Interviewer: The target is a metal-binding protein from Clostridium, with this sequence: MVNISDLINKKINKKDIDVVLDLKEFNDNYETYKVLEPIRVKATLTKQGDVISILGLISGKIQLTCSRCLQNFSYELQLELQEKLTNNPENKDDEIIFINNDKLELTEIVENNIIMSLPIQRLCKEDCKGLCQVCGTNLNKGSCNCDNPDIDPRLAGLKDLFSNN

The starting minibinder is: SMKRYFFKKSLRKLKVELNTKYPDISPEIRQEVEDLIDEMIENDDITLEEVEERLEEILELIRENHPEYYESIKMEAEIVLRVWLRN

A model of the two together, with the target as the first chain:
């Protein structure tokens, strides 16, 4: 939470912030993201009329889960923060964040900017081989014989189950 | 609220990314995806059932015409739907 009353009350037109968030994890209903190195926000807030622009950088490190092999890996954050705010209802639209007080919910803005910046497929490495769709073997660490006709009949039944998905 | 703002912003970004990430997807399929995204942005009353139905049609077209993209696009669609529920 950052106090912006001095910008709203036109006491100043520009404010620099440099904060380290006290944030250990966050989520988006799909995945939980652990914070591995503190998230730091260095930004300038600039008022022009009734609109306050935020321009800055978000840095840190979070834990992601690989979309193909399901292993956890670390992901470095270096992303641009660019948002606009207004407390004037007449300026309210889909492309400006509406605020109704003199305090900025910086943590929520940063969490959402991080989530939006992430690739939808999150790979531990560029050439991740993923999991065998039949037996679940991590193909980066080993191999399996799932297409081998000499497979034990009990394993063959398991293979048919996966193949019919 | 901030939830709706970021949801719509993520949809606009996805629309731009589809043009860059999947440049060889057929124009017909691209138009179906963009139309669904535009409806989700513009129609506050669209239901999850309507989105799922149209998405299933799109995913079937992708599986038939661009099988190399199917798993990627299916995963992206699942994430978008879960973000919808957050908002």
């Amino acid at each position: 939470m950052v106090n912006i009353s001095d910008l709203i009350n036109k006491k100043i037109n520009k404010k620099d912030i440099d904060v380290v968030l006290d944030l250990k994890e966050f989520n988006d209903n799909y995945e939980t993201y652990k914070v591995l190195e503190p998230i730091r926000v260095k930004a300038t807030l600039t008022k022009q009329g009734d609109v306050i622009s935020i321009l800055g950088l978000i840095s840190g490190k979070i834990q992601l889960t690989c979309s193909r092999c399901l292993q956890n890996f670390s992901y470095e954050l270096q992303l641009e923060l660019q948002e606009k705010l207004t407390n004037n209802p007449e300026n309210k639209d889909d492309e400006i964040i509406f605020i109704n007080n003199d305090k900025l919910e910086l943590t929520e803005i940063v969490e959402n900017n991080i989530i939006m910046s992430l690739p939808i497929q999150r790979l531990c490495k560029e050439d991740c081989k993923g999991l065998c769709q039949v037996c679940g073997t991590n193909l980066n660490k080993g191999s399996c014989n799932c297409d081998n006709p000499d497979i034990d009949p009990r394993l063959a039944g398991l293979k048919d189950l996966f193949s019919n998905n | 609220s901030m939830k709706r703002y970021f949801f719509k912003k993520s949809l606009r970004k996805l629309k731009v990314e589809l043009n860059t990430k999947y440049p060889d997807i057929s124009p017909e399929i691209r138009q179906e995806v963009e139309d669904l995204i535009d409806e989700m942005i513009e129609n506050d009353d669209i239901t999850l059932e309507e989105v799922e139905e149209r998405l299933e049609e799109i995913l079937e077209l992708i599986r038939e015409n661009h099988p190399e993209y199917y798993e990627s696009i299916k995963m992206e669609a699942e994430i978008v739907l879960r973000v919808w529920l957050r908002n």

All structures and binding effects discussed here are computed, not measured.

The first round changes the binder with Y5L and F6V. What happens?

Designer: Both sit in helix 1. Y5 hydrogen-bonds to target E83 and lies along D94 through I97, while F6 meets target E83, I97, I109, N112 and M116. Predicted binding is far weaker, so the starting design remains the current lead. No reliable bound arrangement emerges. The smaller side chains probably cannot fill the space the rings occupy, and leucine lacks tyrosine's hydroxyl.

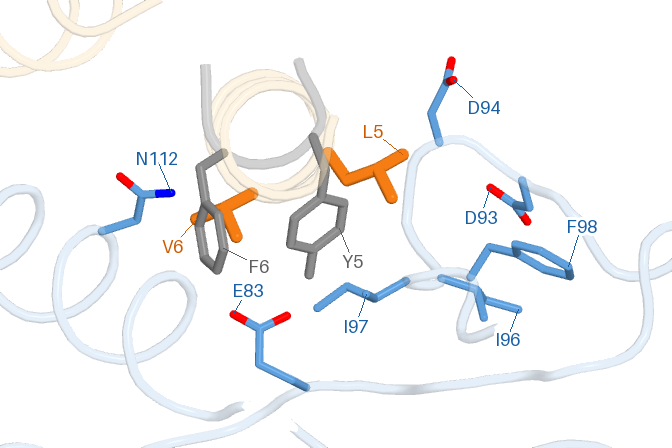
Y5L and F6V near target E83, I97 and N112, with old side chains in gray, new ones in orange and target residues in blue. In every panel, a dashed line is a polar contact in that particular model; the description keeps to bonds found in a majority of the models.

Interviewer: What about Y5K with M75Y?

Designer: Y5 has that hydrogen bond to target E83, and M75, in helix 4, touches target Q121. This is expected to be a much weaker binder, with no dependable placement. Lysine might seem suited to an acidic patch, but charge may be no substitute for the ring's packing. M75Y could also contribute.

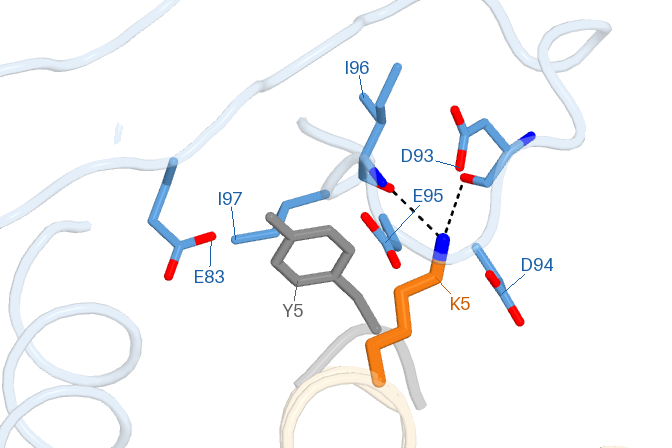
Y5K beside target E83, D94, E95 and I97.

Interviewer: And K9F with M75N?

Designer: K9, in helix 1, forms a salt bridge with target E83 and rests on target M116, while M75 meets target Q121. Predicted binding is again far weaker, and the complex is uncertain. Phenylalanine cannot pair with a carboxylate, a plausible cause, though the two changes are not separated.

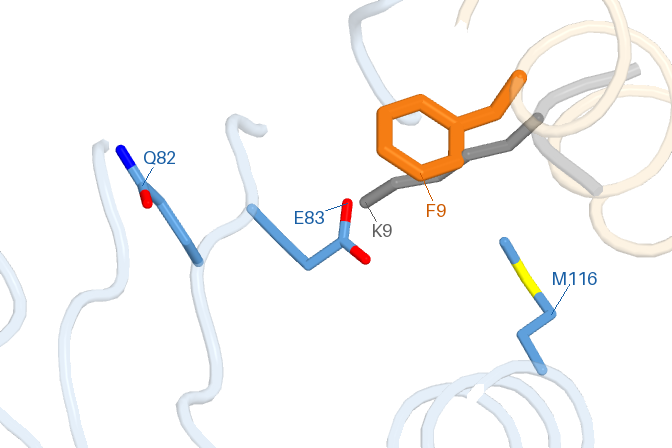
K9F with target Q82, E83 and M116.

Interviewer: How do E76H and A77L fare?

Designer: In helix 4, E76 lies against target I120, and A77 has no consistent partner. The variant is expected to be a stronger binder and becomes the current lead. H76 still meets I120, and L77 makes no lasting contact. Binder R82 gains a salt bridge to target E31, while binder F6 loses target I97. Histidine may suit a hydrophobic neighbour better than glutamate does, or leucine may help indirectly.

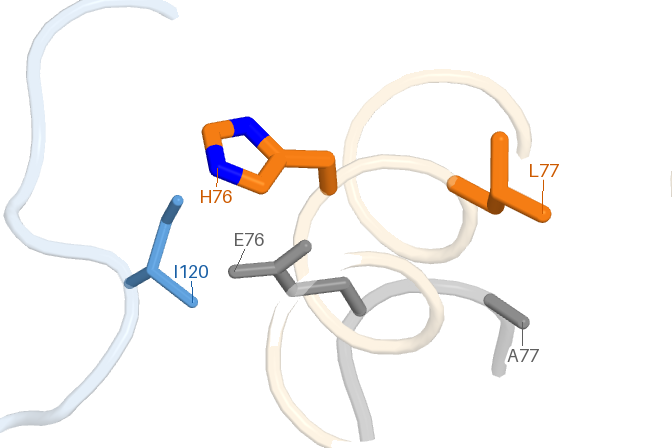
E76H and A77L with target I120.

Interviewer: What follows from F6L and R82D?

Designer: F6 now touches target I109 and N112. R82, in helix 4, lies on target D28 and Y30 and forms salt bridges with D28 and E31, although the target's positive R122 is close. Predicted binding is much weaker, with no trustworthy arrangement, so both changes are dropped. Aspartate would probably repel the two acids, and losing the ring at position 6 may add to the cost.

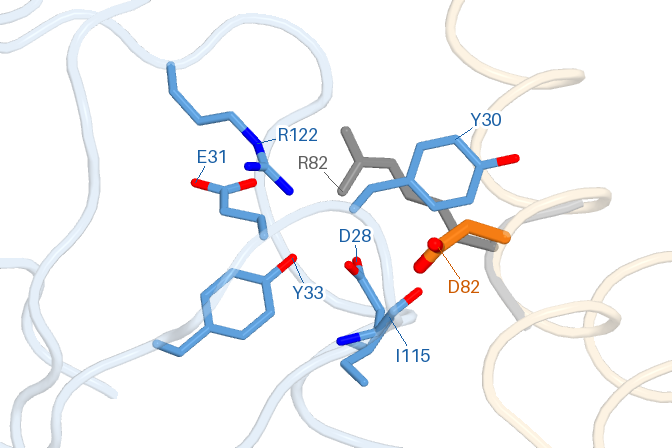
R82D, laid onto the earlier design's pose, near target D28, Y30, E31 and R122.

Interviewer: What about S72E with R86A?

Designer: Both are in helix 4. S72 grazes target I120. R86 hydrogen-bonds to the backbone of target N27, touches D28 and I115, and pairs with E111. Predicted binding is stronger, making this the current lead. Neither new residue holds a steady contact in this round, so the contacts do not explain the gain.

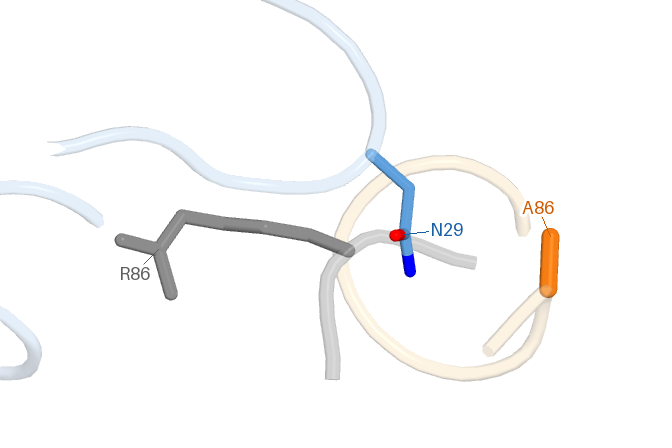
R86A near target N29, with the old binder laid onto the new pose.

Interviewer: And E71D with M75G, in the same helix?

Designer: E71 has no regular partner, and M75 now rests on target I120. The result is expected to be a stronger binder and takes over as the current lead. D71 meets target R154, despite the like charge of target D152 nearby, and G75 only brushes I120. Removing bulk may let the helix settle better, but the new arginine contact could matter too.

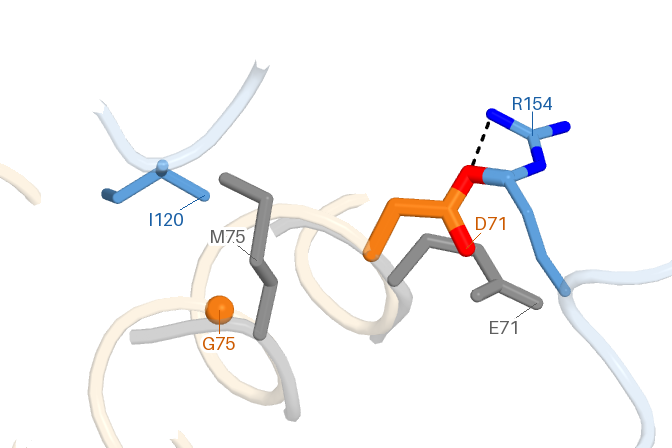
M75G and E71D with target I120 and R154, the old binder laid onto the new pose.

Interviewer: What do E56Q and Y70L do?

Designer: E56, in helix 3, skims target L158 and F162. Y70, in helix 4, lies against target R154 and hydrogen-bonds to its backbone. Predicted binding is about the same, and the current lead stays. Neither replacement keeps a steady contact, which suggests that the tyrosine's hydrogen bond is dispensable.

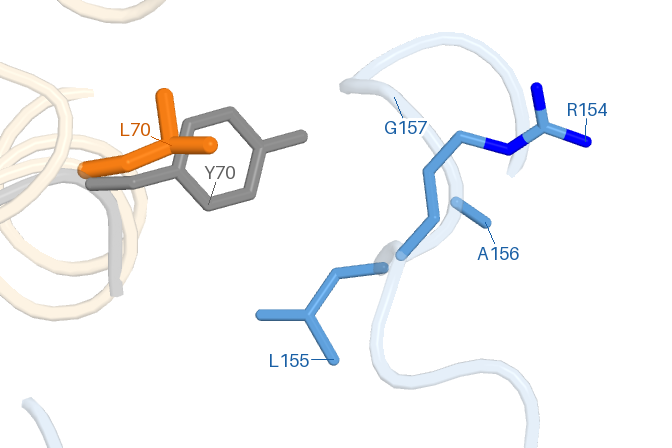
Y70L beside target R154 through G157.

Interviewer: How about K74T with A86F?

Designer: K74, in helix 4, hydrogen-bonds to the backbone of target G157 and touches G157 and L158. In the current lead, A86 meets target D28. This is expected to be a weaker binder and is set aside. T74 keeps L158 but loses the hydrogen bond. F86 reaches target L161, F162 and N165, with a backbone hydrogen bond to N29. The binder shifts, gaining contacts around target L158 while losing those of F6 with target I109 and I79 with target M116. The new packing may come at the expense of a better overall fit.

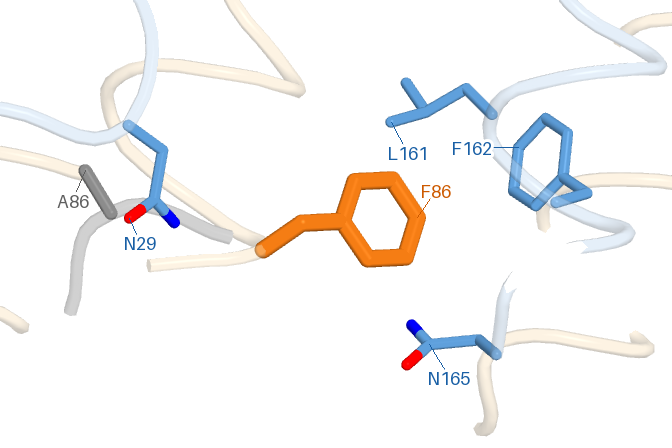
A86F with target N29, L161, F162 and N165, the old binder laid onto the new pose.

Interviewer: What happens with L55T and L59A?

Designer: These helix 3 leucines both meet target L158, L55 only faintly. Predicted binding is essentially unchanged, so neither change is kept. Both positions lose contact, and binder I79 moves from target M116 to I120. Binder E78 and L85 gain target Y30 and N29, respectively, which may compensate.

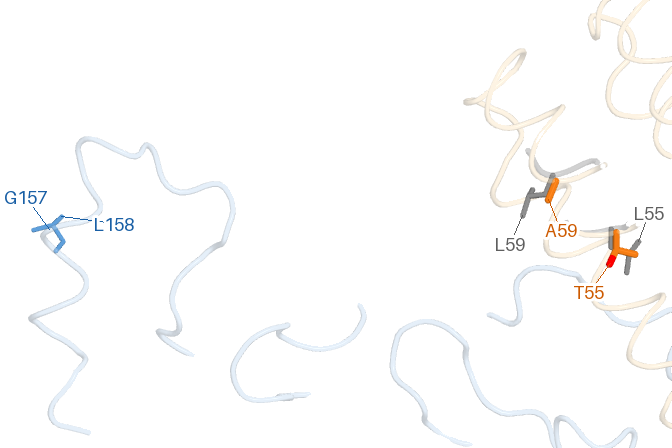
L59A and L55T near target G157 and L158.

Interviewer: And E56Q paired with D71E?

Designer: E56 lightly touches target L158 and F162, while D71 sits against target R154, near D152. The variant is expected to bind about as well, leaving the current lead in place. Q56 hydrogen-bonds to the backbone of L158, and E71 only grazes R154. Binder L48 gains target F162, and binder L77 and E78 gain L158. These extra contacts may be worth little, or may offset a loss at position 71.

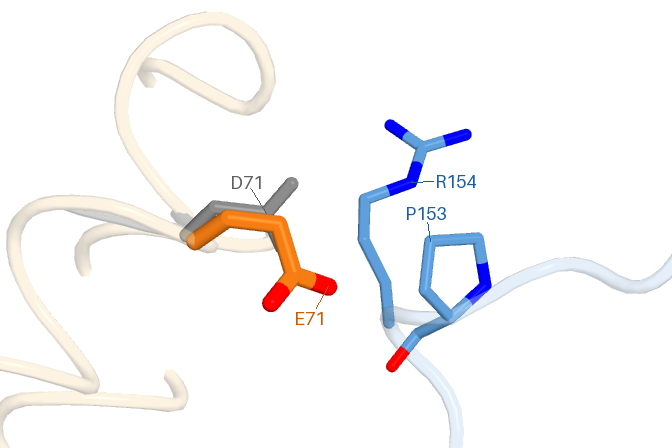
D71E beside target P153 and R154.

Interviewer: What about Y70D with G75I?

Designer: Y70 has its packing and hydrogen bond with target R154, and G75 scarcely reaches target I120. Predicted binding is weaker, and the pair is discarded. D70 has no stable partner, while I75 rests on I120. Since losing the tyrosine is tolerated in the Y70L round, the likelier causes are the new charge at 70 or the bulk at 75.

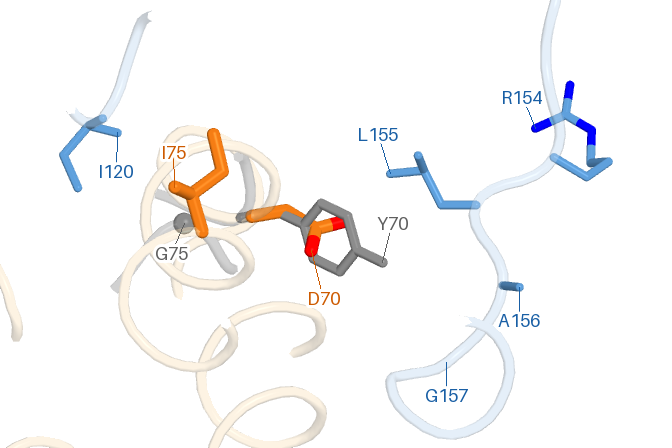
Y70D and G75I with target I120 and R154 through G157.

Interviewer: How do E56V and H76I turn out?

Designer: E56 is at the edge of target L158 and F162, and H76 leans on target I120. This is expected to be a much weaker binder, so the current lead stands. V56 brushes F162, and I76 still meets I120. Binder R12 gains packing against target D94, but binder K9 loses its hydrogen bond to the backbone of target Q82, and binder I79 leaves target M116. Both new residues are beta-branched and may disturb their helices, though the contacts alone hardly explain so large a drop.

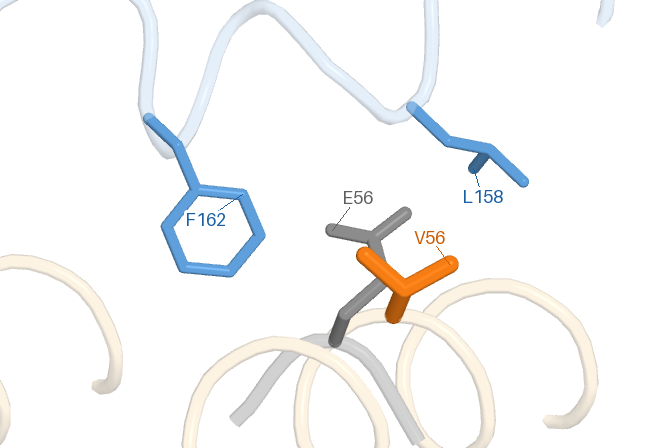
E56V near target L158 and F162, with the old binder laid onto the new pose.

Interviewer: And Y5I with K9L?

Designer: Y5 hydrogen-bonds to target E83 and lies along E95 through I97. K9 engages target E83, M116 and the Q82 backbone. Predicted binding is far weaker, with no credible placement, and neither change is kept. These aliphatic side chains cannot make polar bonds to E83, which probably matters, as every round altering either position fares badly.

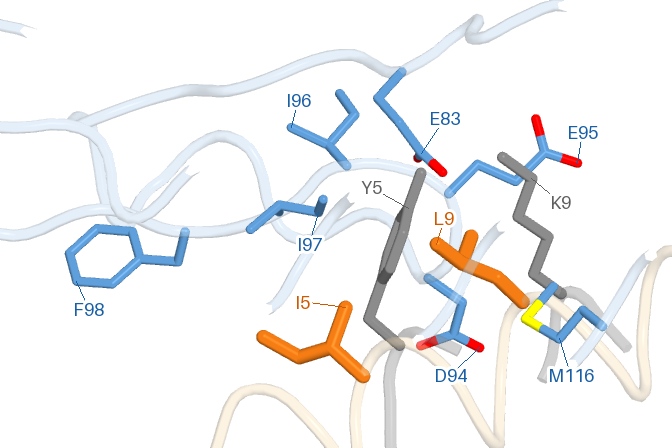
K9L and Y5I with target E83, I96, I97 and M116.

Interviewer: What do E52W and G75F do?

Designer: E52, in helix 3, rests against target F162, and G75 just brushes target I120. The variant is expected to be a far weaker binder. W52 holds no steady contact, F75 meets target S67 and Q121, and the binder shifts. Its S10 and I79 both lose target M116, with I79 moving to I120. Bulk at 75 may displace helix 4, though the tryptophan could share the blame.

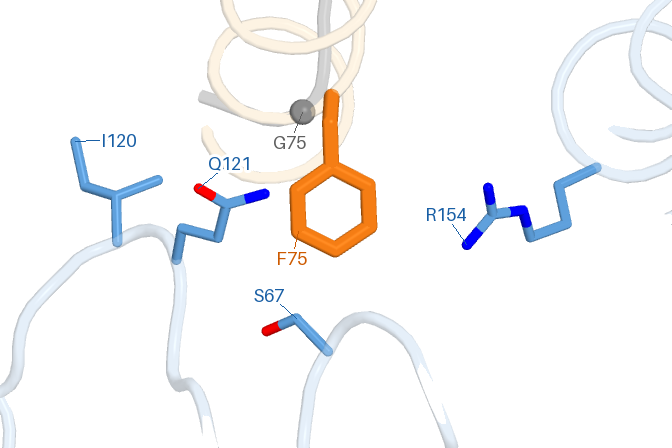
G75F with target S67, I120, Q121 and R154, the old binder laid onto the new pose.

Interviewer: Which design comes out best overall?

Designer: The one carrying E71D, S72E, M75G, E76H, A77L and R86A, all in helix 4. Its predicted binding is far stronger than the starting design's, and its interface is modelled with confidence.

Its sequence is: SMKRYFFKKSLRKLKVELNTKYPDISPEIRQEVEDLIDEMIENDDITLEEVEERLEEILELIRENHPEYYDEIKGHLEIVLRVWLAN

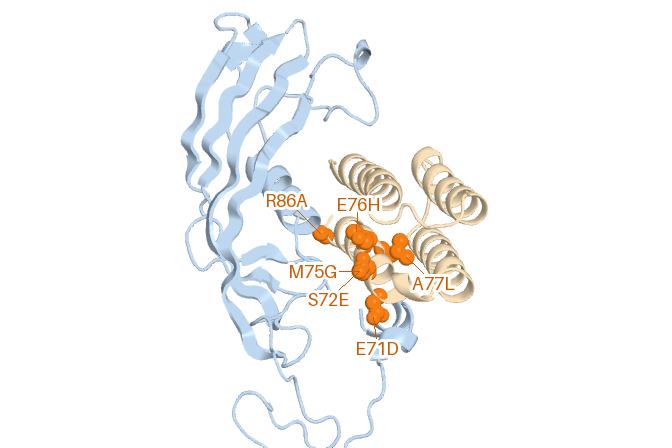
The whole final complex, with the target in pale blue, the binder in pale orange and side chains that differ from the start as orange spheres.

Interviewer: What does this target want from a binder?

Designer: Every change comes paired with another, so preferences at single positions are inferences. In helix 1, the predictions favor tyrosine at 5 and lysine at 9, both engaging target E83, and phenylalanine at 6 against target I109 and N112. Binder K8 and R12 pair with target D94, and binder M2, S10 and K13 add packing, though none of these is varied.

In helix 4, the predictions favor arginine at 82 for target D28 and E31, histidine at 76 against target I120, and small residues at 75 and 86. Lysine at 74, bonded to the backbone of target G157, may also be worth keeping. Binder positions 55, 59, 70 and 71 appear more tolerant.

The predictions argue against removing the helix 1 rings or the lysine at 9, putting an acid at 82, adding bulk at 75, or placing beta-branched residues at 56 and 76 together. Extra contacts around target L158 and F162 bring no evident gain in predicted binding.